User: The target is a bacterial homing endonuclease LAGLIDADG domain-containing protein.

Target sequence: MSKNVSHADNQQERLRLEGWISGFVDGEGCFTISIIRNPYGWQVFPEFVVSQGEKSRAALKKIENFFGCGYINLNTRRDNHHEQMLKYCVRSIQDLNDAIIPFFEVNKLKTYKQKDFQVFRKVIRLMTQKKHRTEKGLDKIRSLLQTMNRRKCKVLKSSETIRRTDILSENIVRSSRRREG

Starting minibinder: MSDDDVELSPEDKERKKAIRKKYKKRYEELKKELGNDQKLLLKLLYEQADAMFEFIAEVKEKNAQ

The predicted pose of the binder on its target:
């Protein structure tokens, strides 16, 4: 008698949580891709981020527990009483592909971030195929990022303005640069 | 909301890690058998979330004693 009612309650709670996470990400989330030059070539850093002040730690913890991956920059104790920003971050290509992307393919965002998500998904797909390690694949990623870079997203990446002039320096490809070291 | 007030003992932290490890393993098994089927990946995500929230509820209940 009592146990069968809990299944219905769990499903209803999950549906509410799905809507809450989607709305939260529409407000406070960001899909970012940074391309950073280093001595060995170009490196692509994808990231799904949800930021909050420390008074909202509970919200980030709930999102982390839902996705079952990623991490929050949690300080076990702060002596200075200053509010700090917390970030729930997912940066693993596997976790992005296995958890973040499937969720937002079904739970579509309602803001400009839906377009950012679509570009983000295409980049992650290229990266799961290792195509970010080739010059052609990196050029495709740069092209995709132009549509993200035109938005005034709260992504404060110097590399988002990068180096469209550097695209013409196509002889720098990590996989062909040198023998293993 | 009350999830944010739950402190995990060292034992409970290991249980949380075990849940995450179990589902990472199941993701790999699913991908081997059926590829990156987004519908099935989403189903695993929901199963993992349910397990995690049940775990949190258990910890809250124990801490309230």
């Amino acid at each position: 008698m009592s146990k069968n009612v809990s299944h219905a309650d769990n499903q209803q709670e999950r549906l509410r949580l799905e809507g809450w996470i989607s709305g939260f990400v529409d407000g406070e989330g960001c899909f970012t891709i940074s391309i950073i030059r280093n001595p060995y070539g170009w490196q692509v850093f994808p990231e799904f981020v949800v930021s909050q002040g420390e008074k909202s730690r509970a919200a980030l913890k709930k999102i982390e527990n839902f996705f079952g991956c990623g991490y929050i920059n949690l300080n076990t104790r702060r002596d200075n009483h200053h509010e700090q920003m917390l970030k729930y971050c997912v940066r693993s290509i596997q976790d992005l592909n296995d958890a973040i992307i499937p969720f937002f393919e079904v739970n579509k965002l309602k803001t400009y971030k839906q377009k950012d998500f679509q570009v983000f998904r295409k980049v992650i797909r290229l990266m799961t195929q290792k195509k970010h390690r080739t010059e052609k694949g990196l050029d495709k990623i740069r092209s995709l990022l132009q549509t993200m870079n035109r938005r005034k997203c709260k992504v404060l990446k110097s590399s988002e303005t990068i180096r469209r002039t550097d695209i013409l320096s196509e002889n720098i490809v990590r996989s062909s640069r040198r023998r293993e070291g | 909301m009350s999830d944010d007030d739950v402190e995990l003992s060292p034992e409970d932290k290991e249980r949380k890690k075990a849940i995450r490890k179990k589902y990472k393993k199941r993701y790999e098994e699913l991908k081997k058998e059926l590829g990156n089927d987004q519908k099935l990946l989403l189903k695993l995500l929901y199963e993992q979330a349910d397990a995690m929230f049940e775990f949190i509820a258990e910890v809250k209940e124990k801490n309230a004693q």

All structures and binding changes here are computed predictions, not measurements.

The binder's Gln38 rests against target Glu105. True or false: compared with the starting template, Q38T changes binding very little.

Reply: False; predicted binding deteriorates sharply. The mutant has no reliable placement on the target, so its contacts cannot explain why.

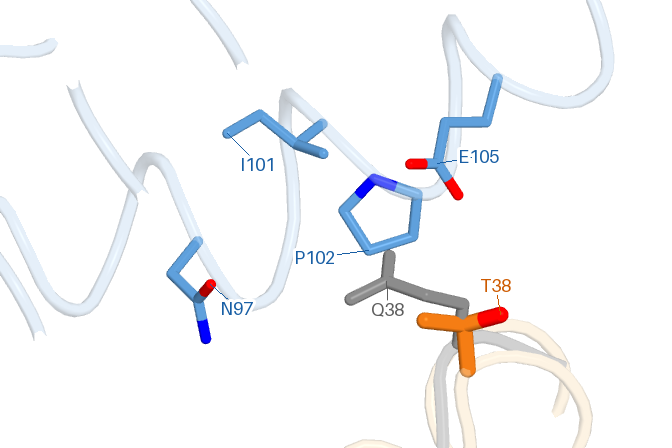
Q38T overlaid on the template's pose, with the old side chain gray, the new one orange and target Asn97, Ile101, Pro102 and Glu105 blue. Throughout, dashed lines are the polar contacts of just the one model drawn; the text goes by what most predictions agree on, which may be fewer bonds.

User: In the binder, Asp3 has no lasting contact, Tyr27 meets target Asp98, and Gln48 grazes target Phe67 and Gly68. Claim: the D3E/Y27A/Q48M mutant and the template bind about equally. True or false?

Reply: False; it is predicted to bind far worse. No dependable complex emerges. Losing the tyrosine ring may matter, but the substitutions cannot be separated.

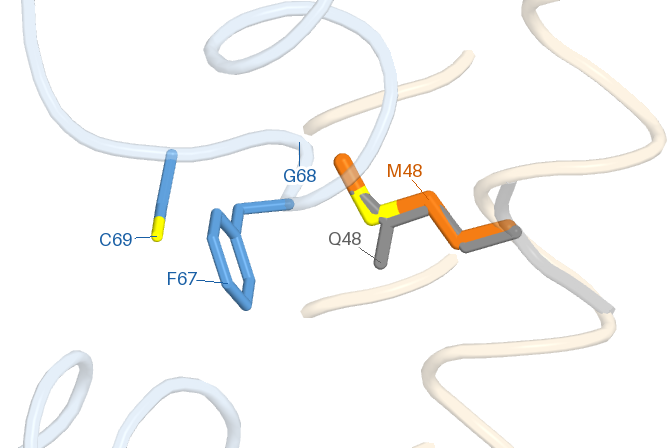
Q48M overlaid near target Phe67, Gly68 and Cys69.

User: The binder's Lys13, in helix 1, makes no consistent target contact. Is the K13H mutant a stronger binder than the template?

Reply: Yes, much stronger by prediction, and it becomes the template. His13 makes no consistent contact either. Elsewhere, binder Arg20 gains contact with target Cys69 and a hydrogen bond to the target's Gly70 backbone, while binder Lys16 loses its hydrogen bond to target Asn65. The benefit may be indirect.

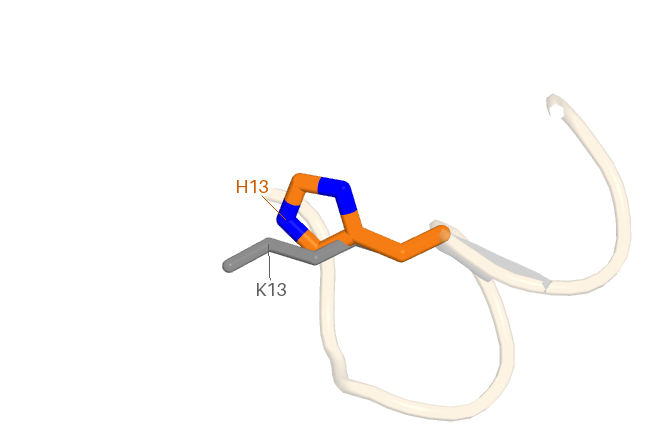
K13H, with no target residue close enough to draw.

User: Binder Gln38 now just brushes target Ile101, Pro102, Glu105 and Arg125. Would you estimate that Q38T strengthens, weakens or preserves binding on this template?

Reply: Weakens it greatly, by this estimate. Again no trustworthy pose appears, and such light contacts don't explain so large a loss.

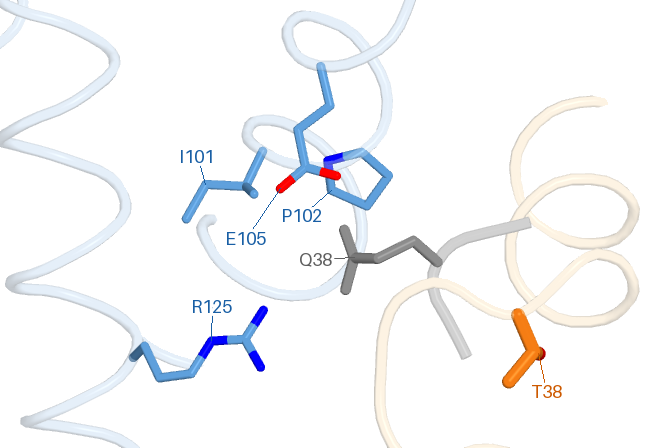
Q38T overlaid near target Ile101, Pro102, Glu105 and Arg125.

User: Phe53, in the binder's helix 2, lies against target Leu17, Lys62, Asn65 and Phe66. Is the F53Y mutant a stronger or weaker binder than the template?

Reply: Much weaker, as modelled. Tyrosine keeps most of that packing and hydrogen-bonds to the target's Lys62 backbone, but binder Lys16 and Arg20 lose their salt bridges to target Glu64. Accommodating the hydroxyl may pull helix 1 out of position.

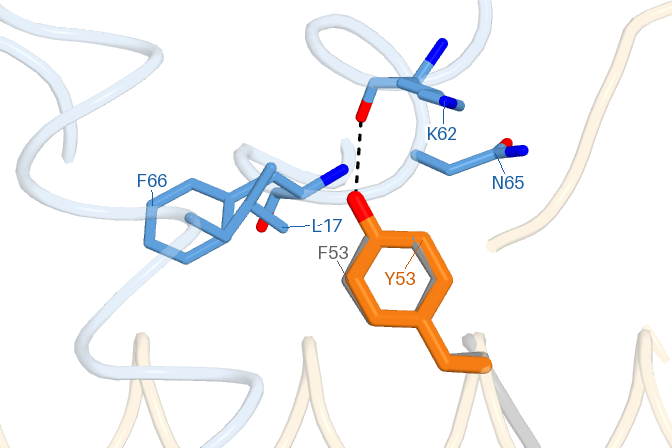
F53Y beside target Leu17, Lys62, Asn65 and Phe66.

User: Binder Tyr46 touches target Arg14 and Phe66 and hydrogen-bonds to target Glu18. Binder Asp50 pairs with that arginine, and binder Met52 meets target Asn65. Is Y46F/D50S/M52E worse at binding than the template?

Reply: Yes, far worse in the prediction, with no settled pose. Removing the hydroxyl and the salt bridge could both contribute, as could the new charge.

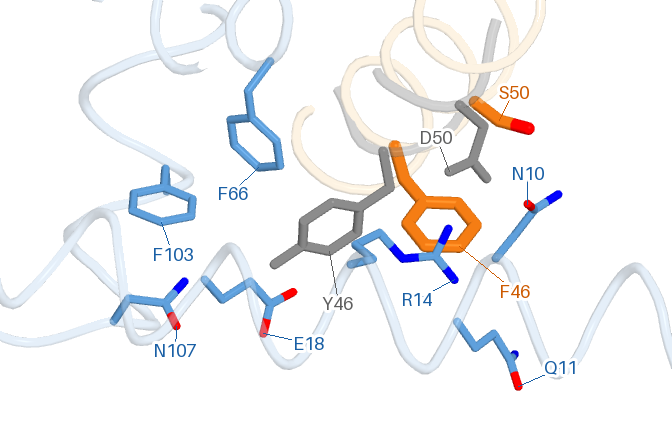
Y46F and D50S overlaid near target Arg14, Glu18 and Phe66.

User: The binder's loop residue Asp4 touches target Lys61 and forms a salt bridge with target Lys62. Its Leu34 has no regular partner, and its Gln38 still skims the target around Glu105. True or false: D4N/L34H/Q38T changes binding very little.

Reply: False; predicted binding improves, making this the template. Binder Asn4 only grazes target Lys61 and binder His34 stays free, while binder Thr38 sits against target Pro102 and hydrogen-bonds to target Glu105. Binder Gln48 switches its hydrogen bond from the backbone of target Phe67 to that of Gly68. Since Q38T alone fares badly, its effect apparently depends on the accompanying substitutions.

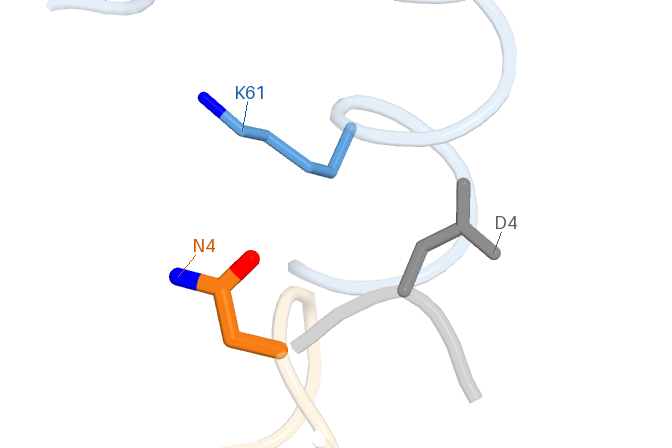
D4N near target Lys61, with the old binder overlaid on the new pose.

User: Binder Lys24 brushes target Gln94, binder Leu42 nestles against target Pro102, Phe103 and Val106, and binder Glu58 has no stable contact. Claim: K24M/L42I/E58K and the template bind about equally. True or false?

Reply: False; the mutant is expected to bind worse. The substituted positions keep their contacts, but the salt bridges to target Glu64 and the hydrogen bond to target Gly70 disappear. That may outweigh a new bridge between binder Asp5 and target Arg57.

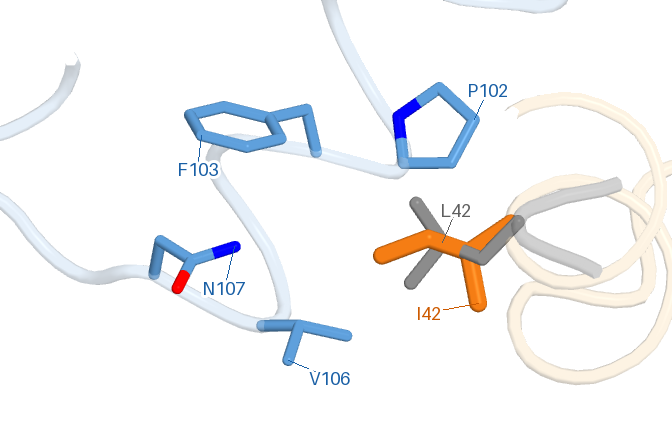
L42I beside target Pro102, Phe103 and Val106.

User: Binder Arg20 forms a salt bridge with target Glu64, lies along target Gly68 and Cys69, and hydrogen-bonds to the target's Gly70 backbone. Is R20Y a stronger binder than the template?

Reply: No, far weaker by prediction, and it cannot be placed reliably. Tyrosine probably cannot replace the positive charge and long reach that suit this acidic side chain and loop backbone.

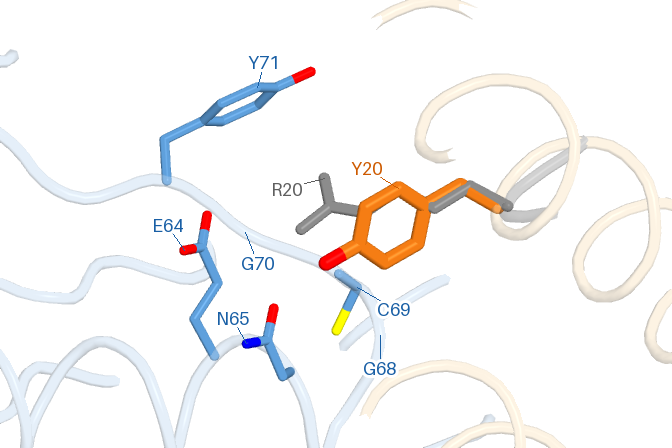
R20Y overlaid near target Glu64, Gly68, Cys69 and Gly70.

User: Binder Ser2 touches target Ala58, binder Arg20 holds target Glu64 and the nearby loop, and binder Glu28 sits near the like-charged target Asp98. What is your best estimate for S2T/R20H/E28D: does it strengthen, weaken or preserve binding?

Reply: Weakens it severely, by this estimate. The binder shifts: its Thr2 disengages, its Asp28 hydrogen-bonds to target Gln94, and its His20 merely grazes target Gly68. The bridges to target Glu64 vanish, making the lost arginine a plausible, though unisolated, cause.

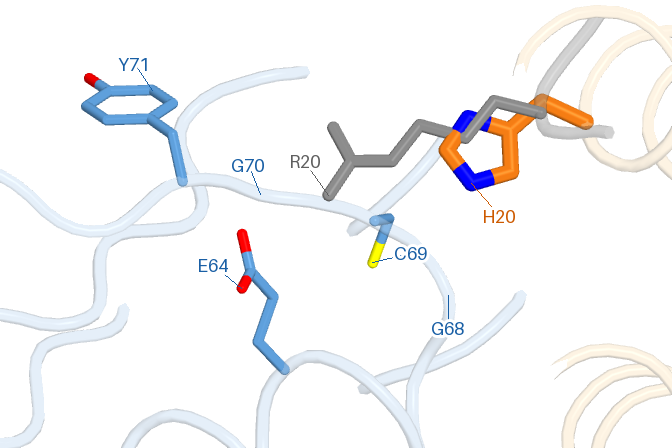
R20H near target Glu64, Gly68 and Gly70.

User: Asp3, in the binder's opening loop, has no persistent partner. Is D3N a stronger or weaker binder than the template?

Reply: Neither; it is predicted to be about on par, and the template stays. Asparagine finds no partner either, suggesting this charge matters little.

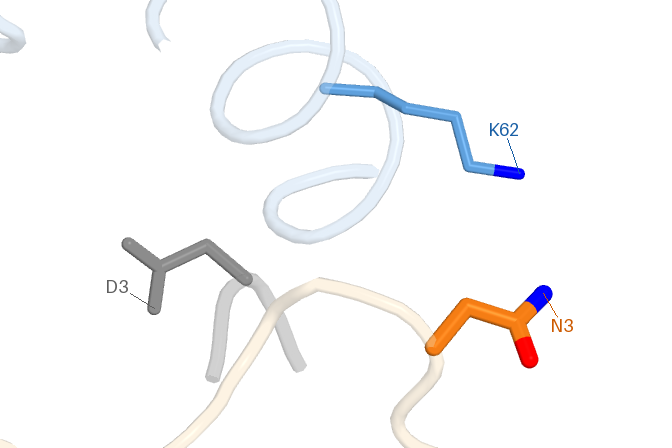
D3N near target Lys62, with the old binder overlaid on the new pose.

User: Binder Lys16 pairs with target Glu64, binder Tyr27 leans on target Asp98, and binder Leu45 fits against target Phe66, Phe67 and Phe103. Is K16I/Y27D/L45R worse at binding than the template?

Reply: Yes, far worse as computed. The binder adopts another pose, in which none of the new residues holds a contact. Arginine likely suits the aromatic patch poorly and aspartate may repel target Asp98, though neither effect is isolated.

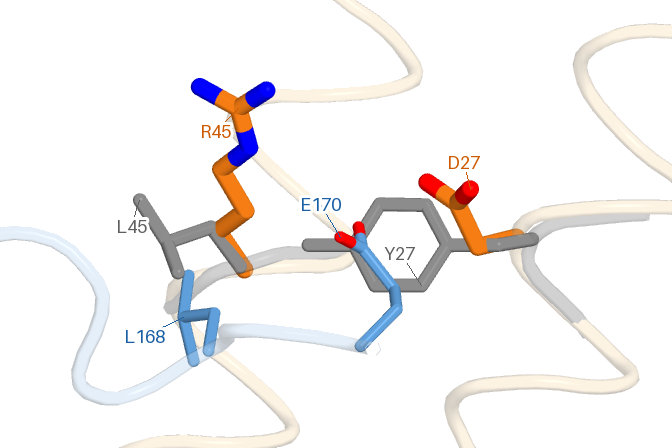
L45R and Y27D with target Leu168 and Glu170, the old binder overlaid on the new pose.

User: Binder Arg20 grips target Glu64 and the loop beyond, binder Leu41 touches target Pro102, and binder Glu54 is unengaged. True or false: R20M/L41F/E54H changes binding very little.

Reply: False; modelled binding deteriorates greatly, leaving no convincing pose. Methionine cannot make arginine's polar contacts, which may explain the loss, although the bulkier phenylalanine could contribute.

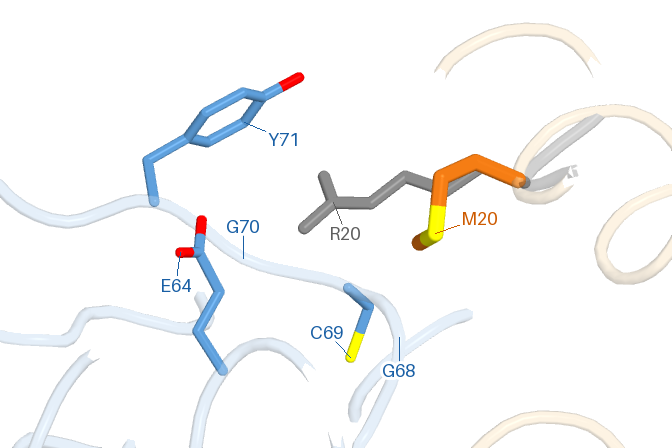
R20M overlaid near target Glu64, Gly68 and Gly70.

User: Binder Leu42 meets target Pro102, Phe103 and Val106. Claim: the L42F mutant and the template bind about equally. True or false?

Reply: False; it is predicted to bind worse. On the target, the ring keeps Phe103 and Val106 but trades Pro102 for Glu18. Binder Arg20 also loses its hydrogen bond to target Gly70, so the extra bulk may disturb the wider fit.

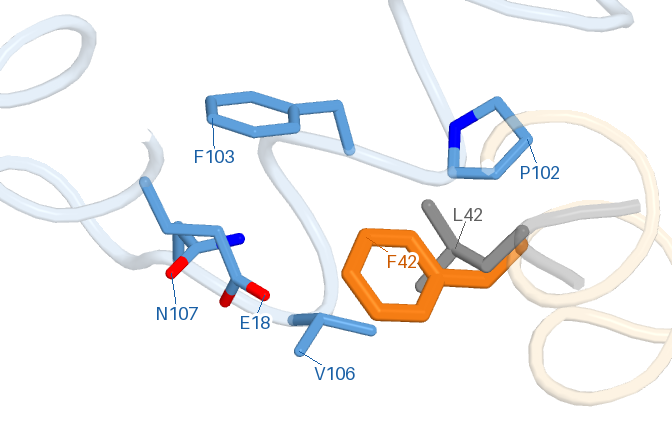
L42F among target Glu18, Pro102, Phe103 and Val106.

User: Binder Ser2 contacts target Ala58, binder Lys31 forms a salt bridge with target Asp98, and binder Tyr46 hydrogen-bonds to target Glu18. Is S2D/K31I/Y46F a stronger binder than the template?

Reply: No, much weaker in the model. The binder's Asp2 disengages, its Ile31 only skims target Asn97 and Asp98, and its Phe46 keeps the packing without the hydrogen bond. The pose shifts, costing binder Lys16 and Arg20 contacts too. These polar losses probably add up.

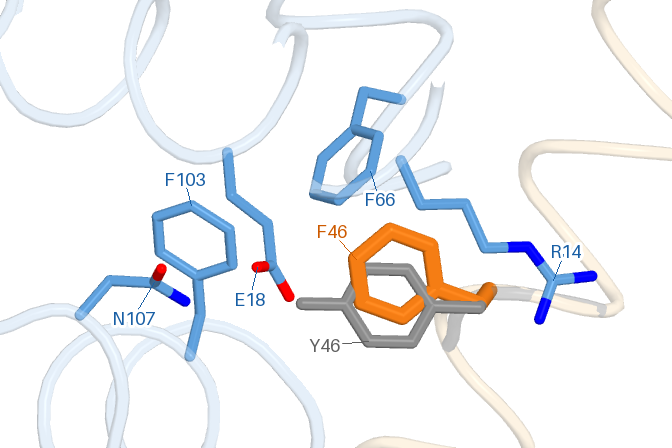
Y46F beside target Arg14, Glu18 and Phe66.

User: Binder Phe53 covers target Leu17, Lys62, Asn65 and Phe66. Could you estimate whether F53E strengthens, weakens or preserves binding?

Reply: Preserves it, by this estimate, and the template is unchanged. Glutamate makes no lasting contact, yet the remaining interface holds. The ring thus seems dispensable, suggesting that tyrosine's penalty comes from disruption elsewhere.

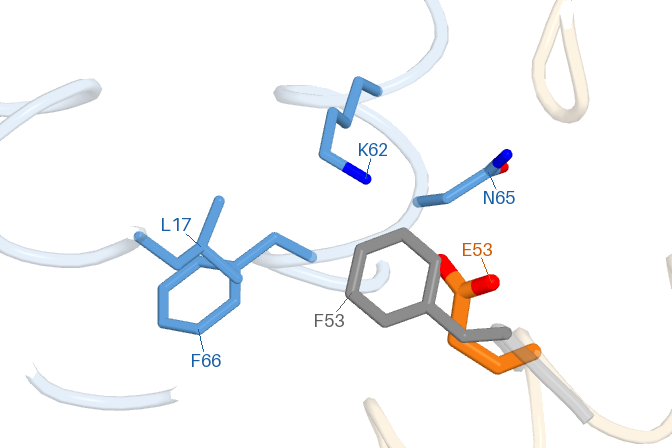
F53E near target Leu17, Lys62, Asn65 and Phe66.

User: L42G removes the binder side chain touching target Pro102, Phe103 and Val106. Is this mutant stronger or weaker than the template?

Reply: Far weaker, by prediction. Glycine just grazes target Val106, and the binder sits differently. It probably sacrifices both hydrophobic packing and helix stability.

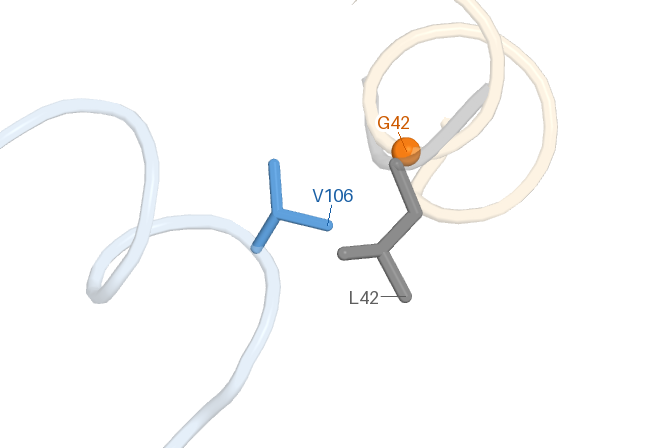
L42G near target Val106, with the old binder overlaid on the new pose.

User: Binder Leu45 lies among target Phe66, Phe67 and Phe103. Is L45D worse at binding than the template?

Reply: Yes, predicted binding is far worse, with no credible complex. Burying a short, charged side chain among phenylalanines is likely very costly.

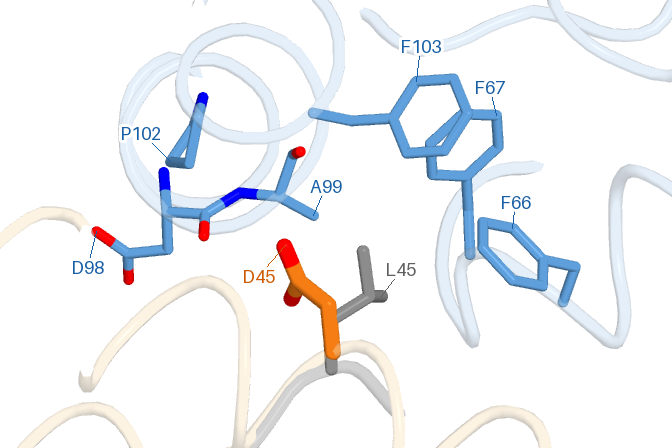
L45D overlaid near target Phe66, Phe67 and Phe103.

User: Which design is best overall, and what does this target want from a binder?

Reply: The best carries D4N, K13H, L34H and Q38T, and is predicted to bind far better than the start.

Final sequence: MSDNDVELSPEDHERKKAIRKKYKKRYEELKKEHGNDTKLLLKLLYEQADAMFEFIAEVKEKNAQ

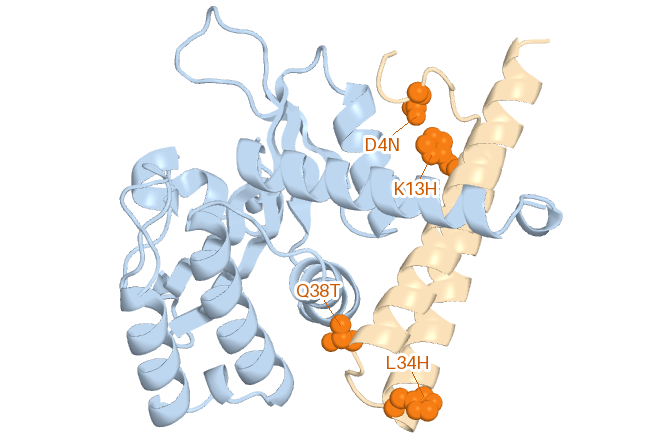
The final complex, with the target pale blue, the binder pale orange and the substituted side chains as orange spheres.

The predictions favor medium-sized hydrophobic side chains on the binder's helix 2: Leu45 against the target's phenylalanines, and Leu42 against target Pro102, Phe103 and Val106. On helix 1, they favor Arg20, which reaches target Glu64 and the Gly70 backbone.

Less certainly, because the evidence comes from combined substitutions, they favor binder Lys16 and Lys31 opposite target Glu64 and Asp98, and binder Tyr46 opposite target Glu18. The binder's His13 appears to help indirectly, while its Thr38 is favored only alongside D4N and L34H.

In the binder, they argue against charge at position 45, glycine or phenylalanine at 42, replacing Arg20, and tyrosine at 53, although glutamate is tolerated there.